# Reading a nanobody interface with PhnN, swap by swap

The target is ribose 1,5-bisphosphate phosphokinase PhnN from Alphaproteobacteria.

Target sequence: METGWLYLVVGPSGAGKDTLLDAARQRFSNTTSVIFPRRSITRPANAGGENHLGLSVEEFTRKKRAGIFALSWDAHDLKYGIPRSINDELSEGKCVVVNVSRSVLNEARSEYPNLRIISITVDPDILSRRLHARGRESEADIQKRLERAKSYRVRGDDVIEIDNSGSLEEAISNFVIAIENPYLQTNHPYLYTESPTLRGQ

Starting nanobody, numbered sequentially: QVQLQESGGGLVQPGGSLRLSCIASGRNASDYNIGWFRQVPGKERTFVSGILNLTEFTYYVNSVKGRFTISRDRAKNTVYLQMNSLKPEDTAVYYCAAHRFNSEIFYWGQGTQVTVSS

In silico complex, binder last:
């Protein structure tokens, strides 16, 4: 039985990761072959807009010690966990797609032989225009997001870059293609890629 | 395993049209992403267009976008590539390829020659 692929979605704050994940979840909703697991977060379940499992810090710590999480990390005074049940999904040949911190990528690379990293990127000039046009953030907050986006780097042969600087529809298409047929997106951010590996020739 | 049969290639003048067909047969023939690739002598095969099995998204290389249209007839297990406004640089052997979700293995047809020349 062929083990499924784990897709770890990463990208700077404000790059649109949640929007792309929500759209992909909808596009794959007619199949059980692609799983979008809920994250456990030490933030109340109704906060932050994500449909996550809200845990107290004490409950999170207990579950982590019990080995309930496949991956976990800390960010912004919160704790995040990915359920170990993804290993069952992968062993059944299913694809698992979930957003994580860059901090767990090296651990994931050593533990998951079938791993792809989807790096969501956005041109800083475009991000600046989008944030200013929304009018929701202070200038200081916008500058902080821009500096983080400029310094954000993810590298490796297992990285698929998805550019979210253009239309949302194009980014969604590229994201869905990366999941269903990632072989065609290894070196190019658009719908086109270099020749696949030839077999039997 | 799946077997693929291409047809519809030929010689056409610049600006002309051709429609390629890819018939899939064999066990689980309906379970594949189907794509078209092309190869110019002395160069590697390059992707042209694809249609996904699970989501049914279609996608194209930029050089053919707006000129080529991929479609699928599930009842016939056939994928079509309608090629309009053909240019001399579209001259190549066109291969149909099948790729199963979560697999790294591609299955290939025999290829069909498309020649765009005055």
């Amino acid at each position: 039985m062929e083990t499924g692929w784990l897709y770890l979605v990463v990208g700077p704050s404000g790059a649109g990761k949640d929007t792309l994940l929500d759209a992909a979840r909808q596009r794959f909703s007619n199949t059980t072959s692609v799983i979008f697991p809920r994250r456990s977060i030490t933030r109340p379940a109704n906060a932050g807009g994500e449909n996550h499992l809200g845990l107290s810090v004490e409950e999170f710590t207990r579950k982590k010690r019990a080995g309930i999480f496949a991956l976990s990390w800390d960010a912004h005074d919160l704790k995040y966990g990915i359920p170990r049940s993804i290993n069952d999904e992968l062993s059944e040949g299913k694809c698992v797609v979930v957003n994580v911190s860059r901090s767990v990528l090296n651990e994931a690379r050593s533990e998951y032989p079938n791993l792809r990293i989807i790096s969501i990127t956005v041109d800083p000039d475009i991000l600046s225009r989008r944030l200013h046009a929304r009018g929701r953030e202070s200038e200081a907050d916008i500058q902080k997001r821009l500096e983080r986006a400029k310094s954000y780097r993810v590298r490796g042969d297992d990285v698929i870059e998805i550019d979210n600087s253009g239309s949302l529809e194009e980014a969604i298409s590229n994201f869905v293609i990366a999941i269903e047929n990632p072989y065609l997106q290894t070196n190019h951010p658009y719908l086109y890629t270099e020749s696949p590996t030839l077999r039997g020739q | 395993q799946v077997q693929l049969q291409e047809s519809g290639g030929g010689l056409v003048q610049p600006g002309g049209s051709l429609r390629l067909s890819c018939i899939a047969s064999g066990r689980n023939a309906s379970d594949y992403n189907i794509g078209w690739f092309r190869q110019v002598p002395g160069k590697e095969r390059t992707f042209v267009s694809g249609i996904l099995n699970l989501t049914e998204f279609t996608y194209y290389v930029n050089s053919v976008k707006g000129r080529f249209t991929i479609s699928r007839d599930r009842a016939k297990n056939t994928v079509y590539l309608q090629m309009n406004s053909l240019k001399p640089e579209d001259t190549a052997v066109y291969y149909c390829a099948a790729h199963r979700f979560n697999s790294e293995i591609f299955y290939w047809g025999q290829g069909t020659q498309v020649t765009v020349s005055s």

All structures and binding outcomes here are predicted by computation, not measured.

## T55V and F57I

In the binder's CDR2, Thr55 touches target Arg27, Phe28 and Val176 and hydrogen-bonds to Glu180, while Phe57 rests on target Arg27, Ser173 and Val176. What happens when both become branched hydrocarbons?

Result: The variant outperforms the start in silico and becomes the incumbent. Val55 keeps the backbone bond to Glu180 but loses the side-chain one, and Ile57 trades target Arg27 for Ile177 as the pose shifts. Compact nonpolar groups may suit this helical surface, though neither swap is tested alone.

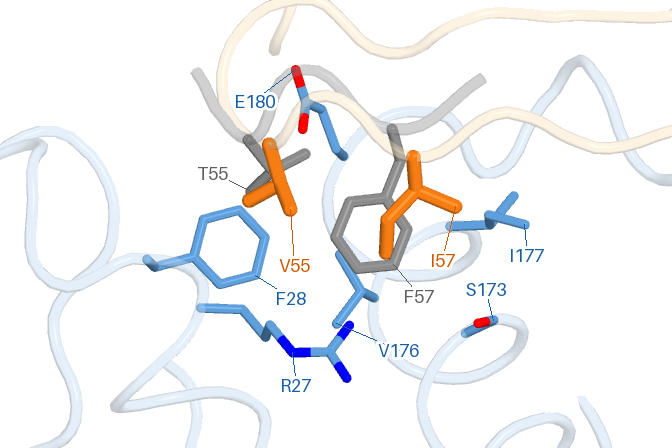
T55V and F57I (old side chains gray, new orange) beside target Phe28, Val176, Ile177 and Glu180 (blue). The close-ups each come from a single predicted structure, whose polar contacts are dashed; the text goes by what most predictions agree on, which may be fewer bonds.

## N102A and I105Y

In CDR3, Asn102 hydrogen-bonds to the backbone of target Gly93, and Ile105 grazes target Glu194. How do alanine and tyrosine compare?

Result: The predicted effect is negative. Ala102 only brushes target Trp5, and Tyr105 finds no lasting partner. Losing the amide's hydrogen bond plausibly contributes.

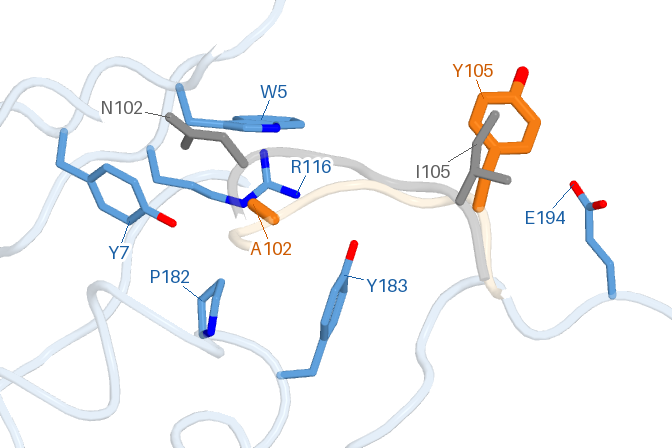
N102A and I105Y near target Trp5 and Glu194, with the old binder overlaid on the new pose.

## I105D

Binder Ile105 makes only that glancing contact with target Glu194. What does a negative charge do here?

Result: This swap outperforms the incumbent in silico and is carried forward. Asp105 lies near target Glu2, a like charge, so its own contacts do not explain the gain. The shifted pose may: binder Leu52, His99 and Asn102 gain contacts with target Asn181, Leu184 and Cys95, respectively.

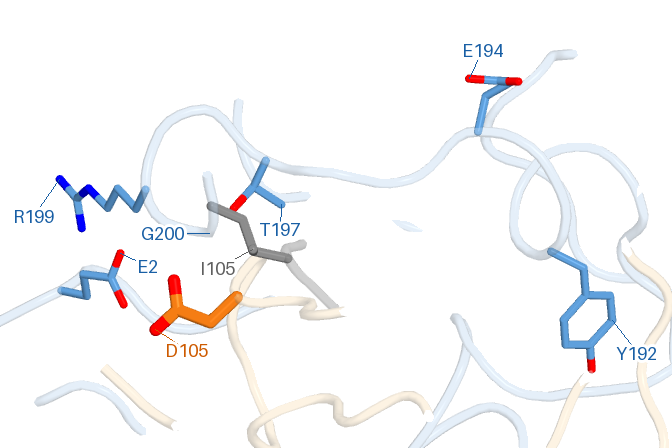
I105D with target Glu2, Glu194 and Arg199.

## L54R and E104L

Leu54 in CDR2 lies against target Glu180 and bonds to it through the backbone, while Glu104 in CDR3 touches target Trp5. What if one gains a charge and the other loses it?

Result: The predicted effect is strongly negative. No reliable binding pose emerges, so contacts cannot tell us which swap is responsible.

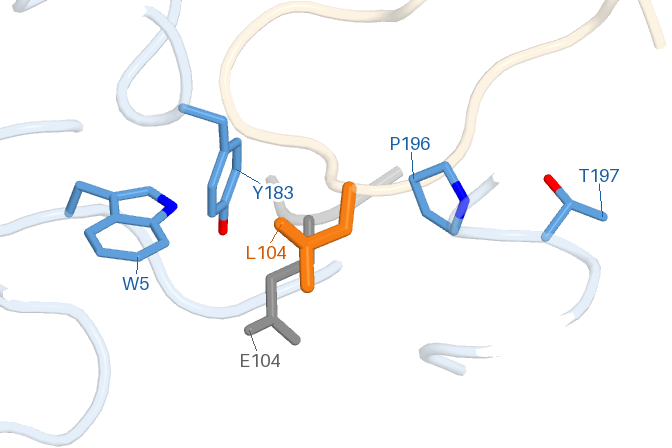
E104L with target Trp5 and Tyr183.

## N33D and L54M

Asn33 in CDR1 hydrogen-bonds to the backbone of target Glu180, the residue that binder Leu54 also holds. How do aspartate and methionine fare?

Result: The pair underperforms in silico. Met54 reaches target Phe28 and Asp33 bonds to target Asn181, but the bond to Glu180's backbone disappears. Placing a carboxylate beside that glutamate is a likely cost.

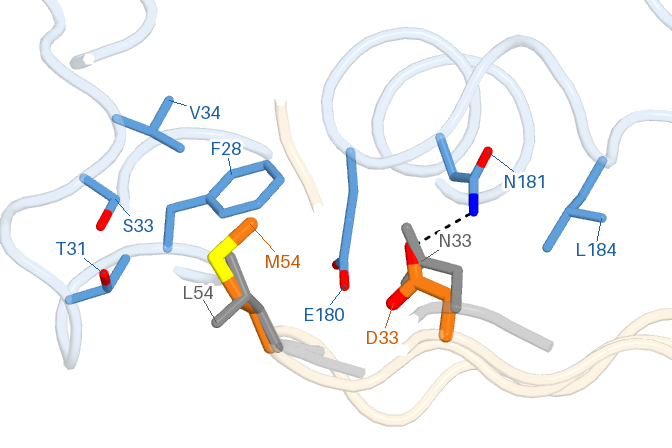
N33D and L54M with target Phe28, Glu180 and Asn181.

## N102Y and Y107N

Binder Asn102 now bonds to the backbones of target Trp5 and Gly93, and Tyr107, also in CDR3, touches target Gly200. What if they exchange side chains?

Result: The variant underperforms by a wide margin in silico. Tyr102 meets target Trp5 and Tyr7 without either hydrogen bond, and Asn107 has no stable contact. The pose shifts, perhaps because a ring cannot fit where the amide does.

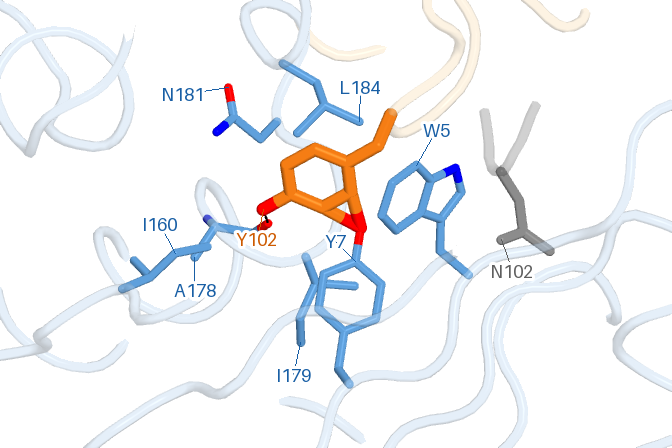
N102Y near target Trp5 and Tyr7, with the old binder overlaid on the new pose.

## L52Y and S103Y

Leu52 in CDR2 nestles against target Ile177, Glu180 and Asn181, while Ser103 in CDR3 skims target residues including Trp5 and Tyr183. What do two tyrosines do?

Result: A large negative effect is predicted, with no dependable pose. Crowding at position 52 is possible, but there are no contacts to confirm it.

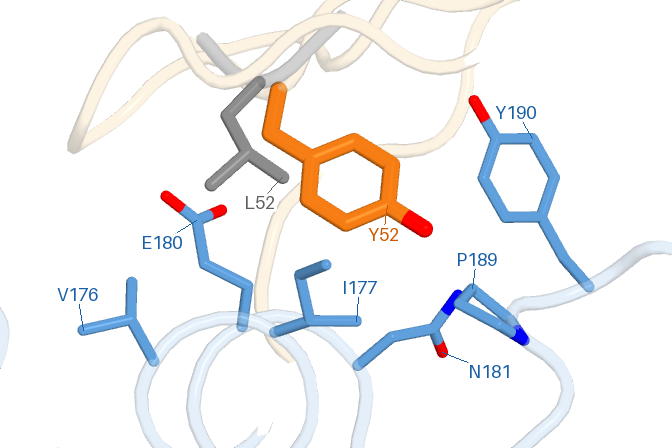
L52Y with target Ile177, Glu180 and Asn181.

## L52V and Y107S

Suppose binder Leu52, against target Ile177, Glu180 and Asn181, shrinks along with binder Tyr107, against target Gly200. What follows?

Result: In silico, this variant greatly underperforms. Val52 no longer reaches Asn181, and Ser107 holds nothing steadily. Lost packing at either site could explain it.

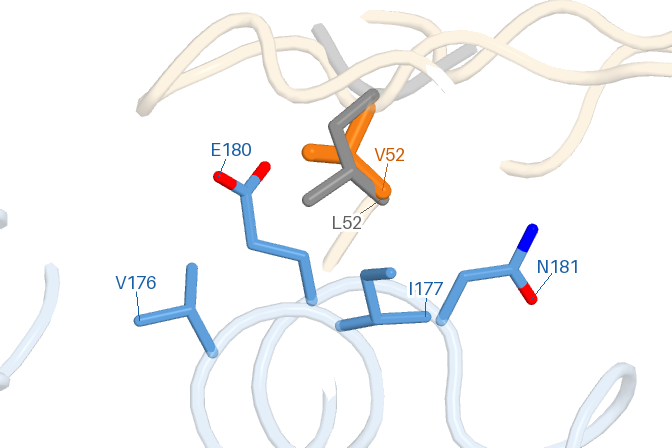
L52V with target Ile177, Glu180 and Asn181.

## N102G and F106P

In CDR3, Asn102 bonds to target Trp5 and Gly93, and Phe106 leans on target Tyr183 and Leu184. How does the loop respond to flexible glycine and rigid proline?

Result: The predicted effect is negative. Gly102 bonds to Trp5 through its backbone but loses Gly93, and Pro106 retains only Leu184. The missing amide is again a suspect, as is altered loop shape.

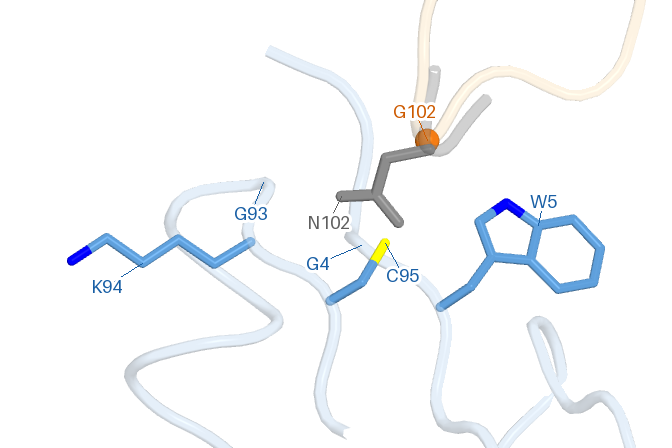
N102G with target Trp5, Gly93 and Cys95.

## N33L and V55Q

Binder Asn33 bonds to target Glu180, and binder Val55 sits against target Arg27, Phe28 and Val176. What if the polar site turns nonpolar, and vice versa?

Result: The variant underperforms heavily in silico and has no trustworthy pose. Leucine's side chain cannot hydrogen-bond, and glutamine may suit the greasy patch poorly, but both explanations are conjecture.

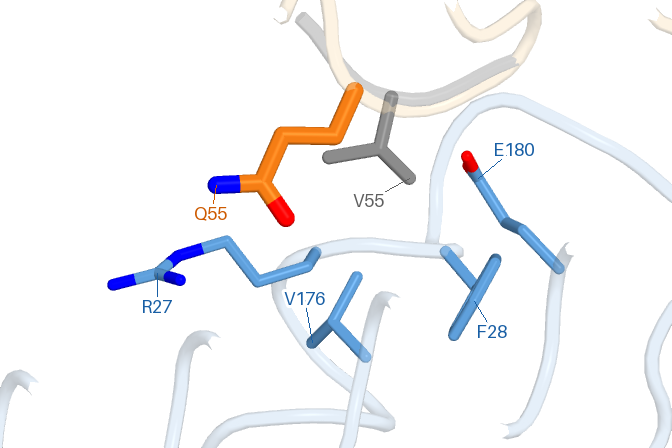
V55Q with target Arg27, Phe28 and Val176.

## H99Q and N102M

His99 in CDR3 hydrogen-bonds to target Asn181 and lies along Pro182, Tyr183 and Leu184. Binder Asn102 links target Trp5 and Gly93. What comes of glutamine and methionine?

Result: Together they underperform in silico. Gln99 keeps only Tyr183 and Leu184, while Met102 adds packing but loses the Gly93 bond. The extra packing apparently does not repay the lost interactions.

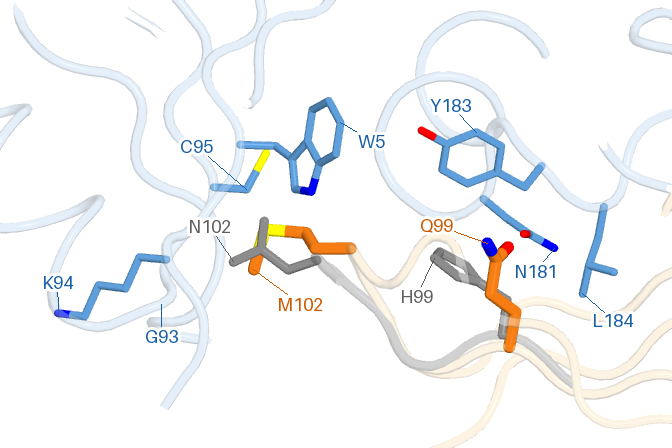
H99Q and N102M with target Trp5, Gly93, Asn181 and Tyr183.

## L54F and I57V

In CDR2, Leu54 contacts target Glu180, and Ile57 covers target Ser173, Val176 and Ile177. What if the first grows and the second shrinks?

Result: A negative effect is predicted. Phe54 adds target Phe28 and Thr31, but Val57 scarcely reaches Ile177. In the shifted pose, binder framework residues Phe37 and Phe47 lose target Leu184, and these losses probably outweigh the gains.

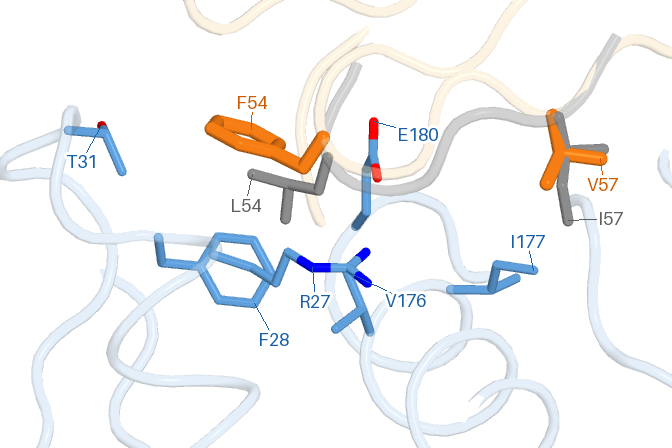
L54F and I57V near target Phe28, Thr31 and Ile177, with the old binder overlaid on the new pose.

## H99F

Binder His99 lines target residues Asn181 to Leu184 and bonds to the first. How does a different aromatic ring compare?

Result: The predicted effect is strongly negative, and no convincing pose remains. This lone swap suggests that histidine's polar nitrogens, or its smaller size, matter more than aromaticity.

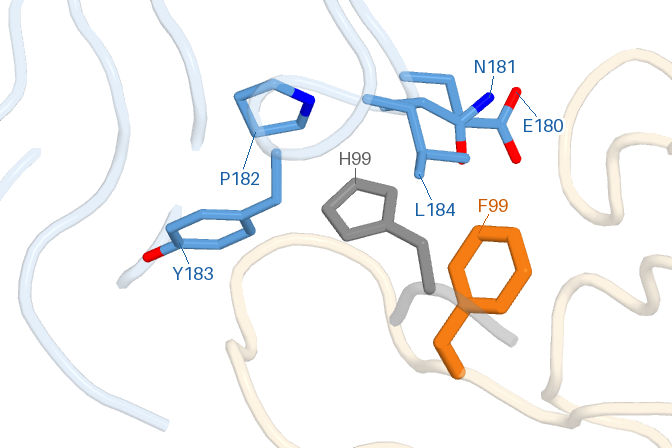
H99F with target Asn181, Pro182, Tyr183 and Leu184.

## G35R and V55H

Gly35 in CDR1 just grazes target Leu184, and binder Val55 meets target Arg27, Phe28 and Val176. What do larger, polar side chains bring?

Result: The variant underperforms severely in silico, without a settled pose. Either residue might crowd the interface, though no contacts are available to show it.

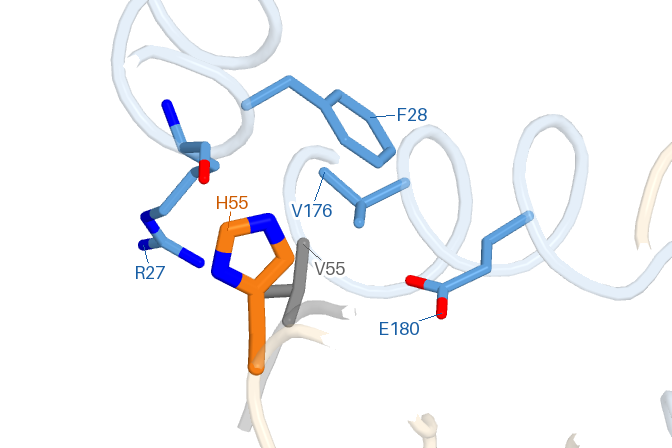
V55H near target Phe28 and Val176, with the variant overlaid on the earlier pose.

## F101L

Phe101 in CDR3 presses on target Val34, Cys95 and Glu180. What changes when leucine replaces it?

Result: The predicted effect is roughly neutral, so the incumbent stays. Leu101 keeps those partners and adds target Ser33, while some contacts elsewhere lapse. Nonpolar bulk seems sufficient here.

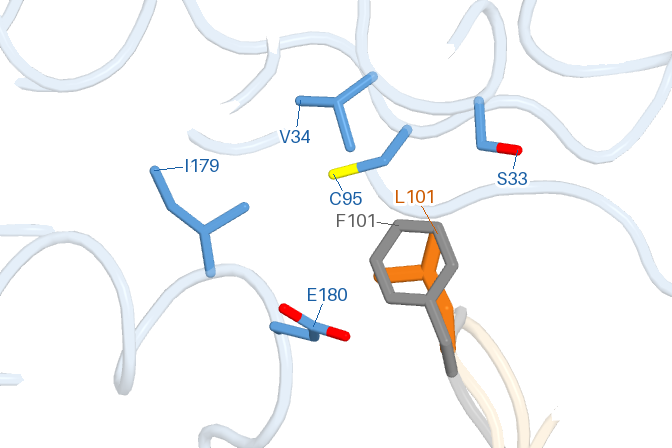
F101L with target Ser33, Val34 and Cys95.

## L54I and F106A

Binder Leu54 touches target Glu180, and binder Phe106 rests on target Tyr183 and Leu184. What comes of moving one's branch and removing the other's ring?

Result: The pair outperforms in silico, giving a new incumbent. Ile54 adds target Phe28 and Thr31, while Ala106 meets target Leu198 and forms a backbone-to-backbone hydrogen bond with Arg199. Alanine may let the target's tail approach. Methionine and phenylalanine at 54 also reach Phe28 in underperforming variants, so that contact guarantees nothing, and neither swap can claim sole credit.

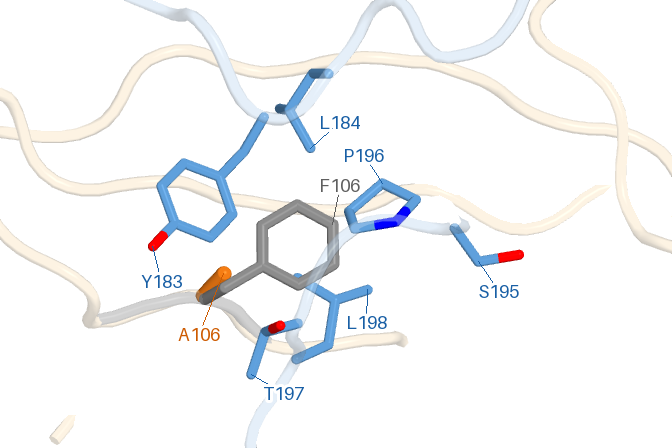
F106A with target Tyr183, Leu184 and Leu198.

## A98L and N102T

In CDR3, Ala98 lightly touches target Leu184, and Asn102 still bonds to target Trp5 and Gly93. How do leucine and threonine fare?

Result: The predicted effect is large and negative. Leu98 finds no steady contact, and Thr102 keeps only a backbone bond to Trp5 as the pose shifts. Threonine may be too short to replace the amide, though leucine's bulk could also contribute.

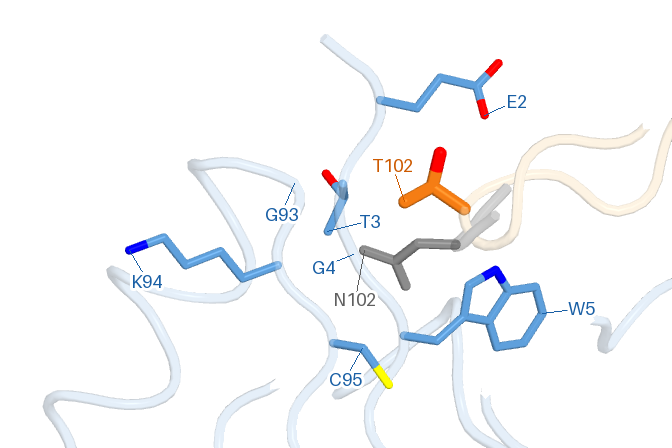
N102T with target Trp5, Gly93 and Cys95.

## T55V, F57I, I105D, L54I and F106A together

The best design carries these five swaps and far outperforms the start in silico, with a confidently predicted interface.

Final sequence: QVQLQESGGGLVQPGGSLRLSCIASGRNASDYNIGWFRQVPGKERTFVSGILNIVEITYYVNSVKGRFTISRDRAKNTVYLQMNSLKPEDTAVYYCAAHRFNSEDAYWGQGTQVTVSS

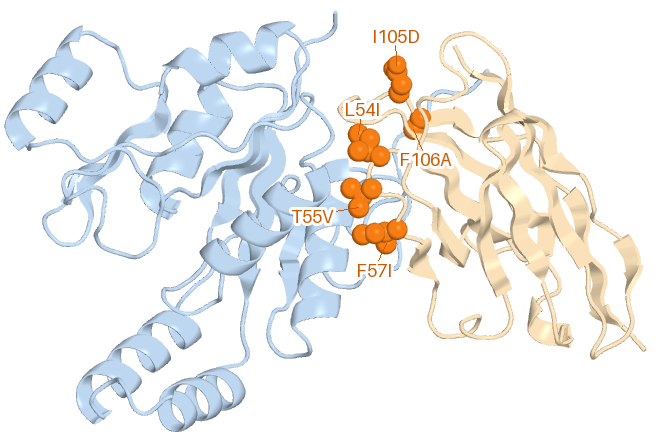
The final complex, with the target pale blue, the binder pale orange and the changed side chains as orange spheres.

## What does this target want from a binder?

The predictions favor medium-sized, branched nonpolar residues in CDR2: Leu52, Ile54, Val55 and Ile57 cover the target helices around Phe28, Val176 and Ile177. Target Glu180 takes backbone hydrogen bonds from binder positions 53 to 55, and binder Phe37 and Phe47 cover target Leu184.

They also favor precise polar partners: binder Asn33 for the backbone of target Glu180, His99 for target Asn181, and Asn102 for the backbones of target Trp5 and Gly93. Every replacement of Asn102 loses the Gly93 bond and underperforms in silico, although each comes with a second swap. Binder position 101 accepts phenylalanine or leucine. Ala106 and Asp105 engage the target's tail, the aspartate forming a salt bridge with Arg199 in the final model.

The predictions disfavor phenylalanine at binder position 99. Less certainly, because the swaps are paired, they argue against an acid at 33, resizing Leu52, larger polar residues at 55 and trimming Tyr107.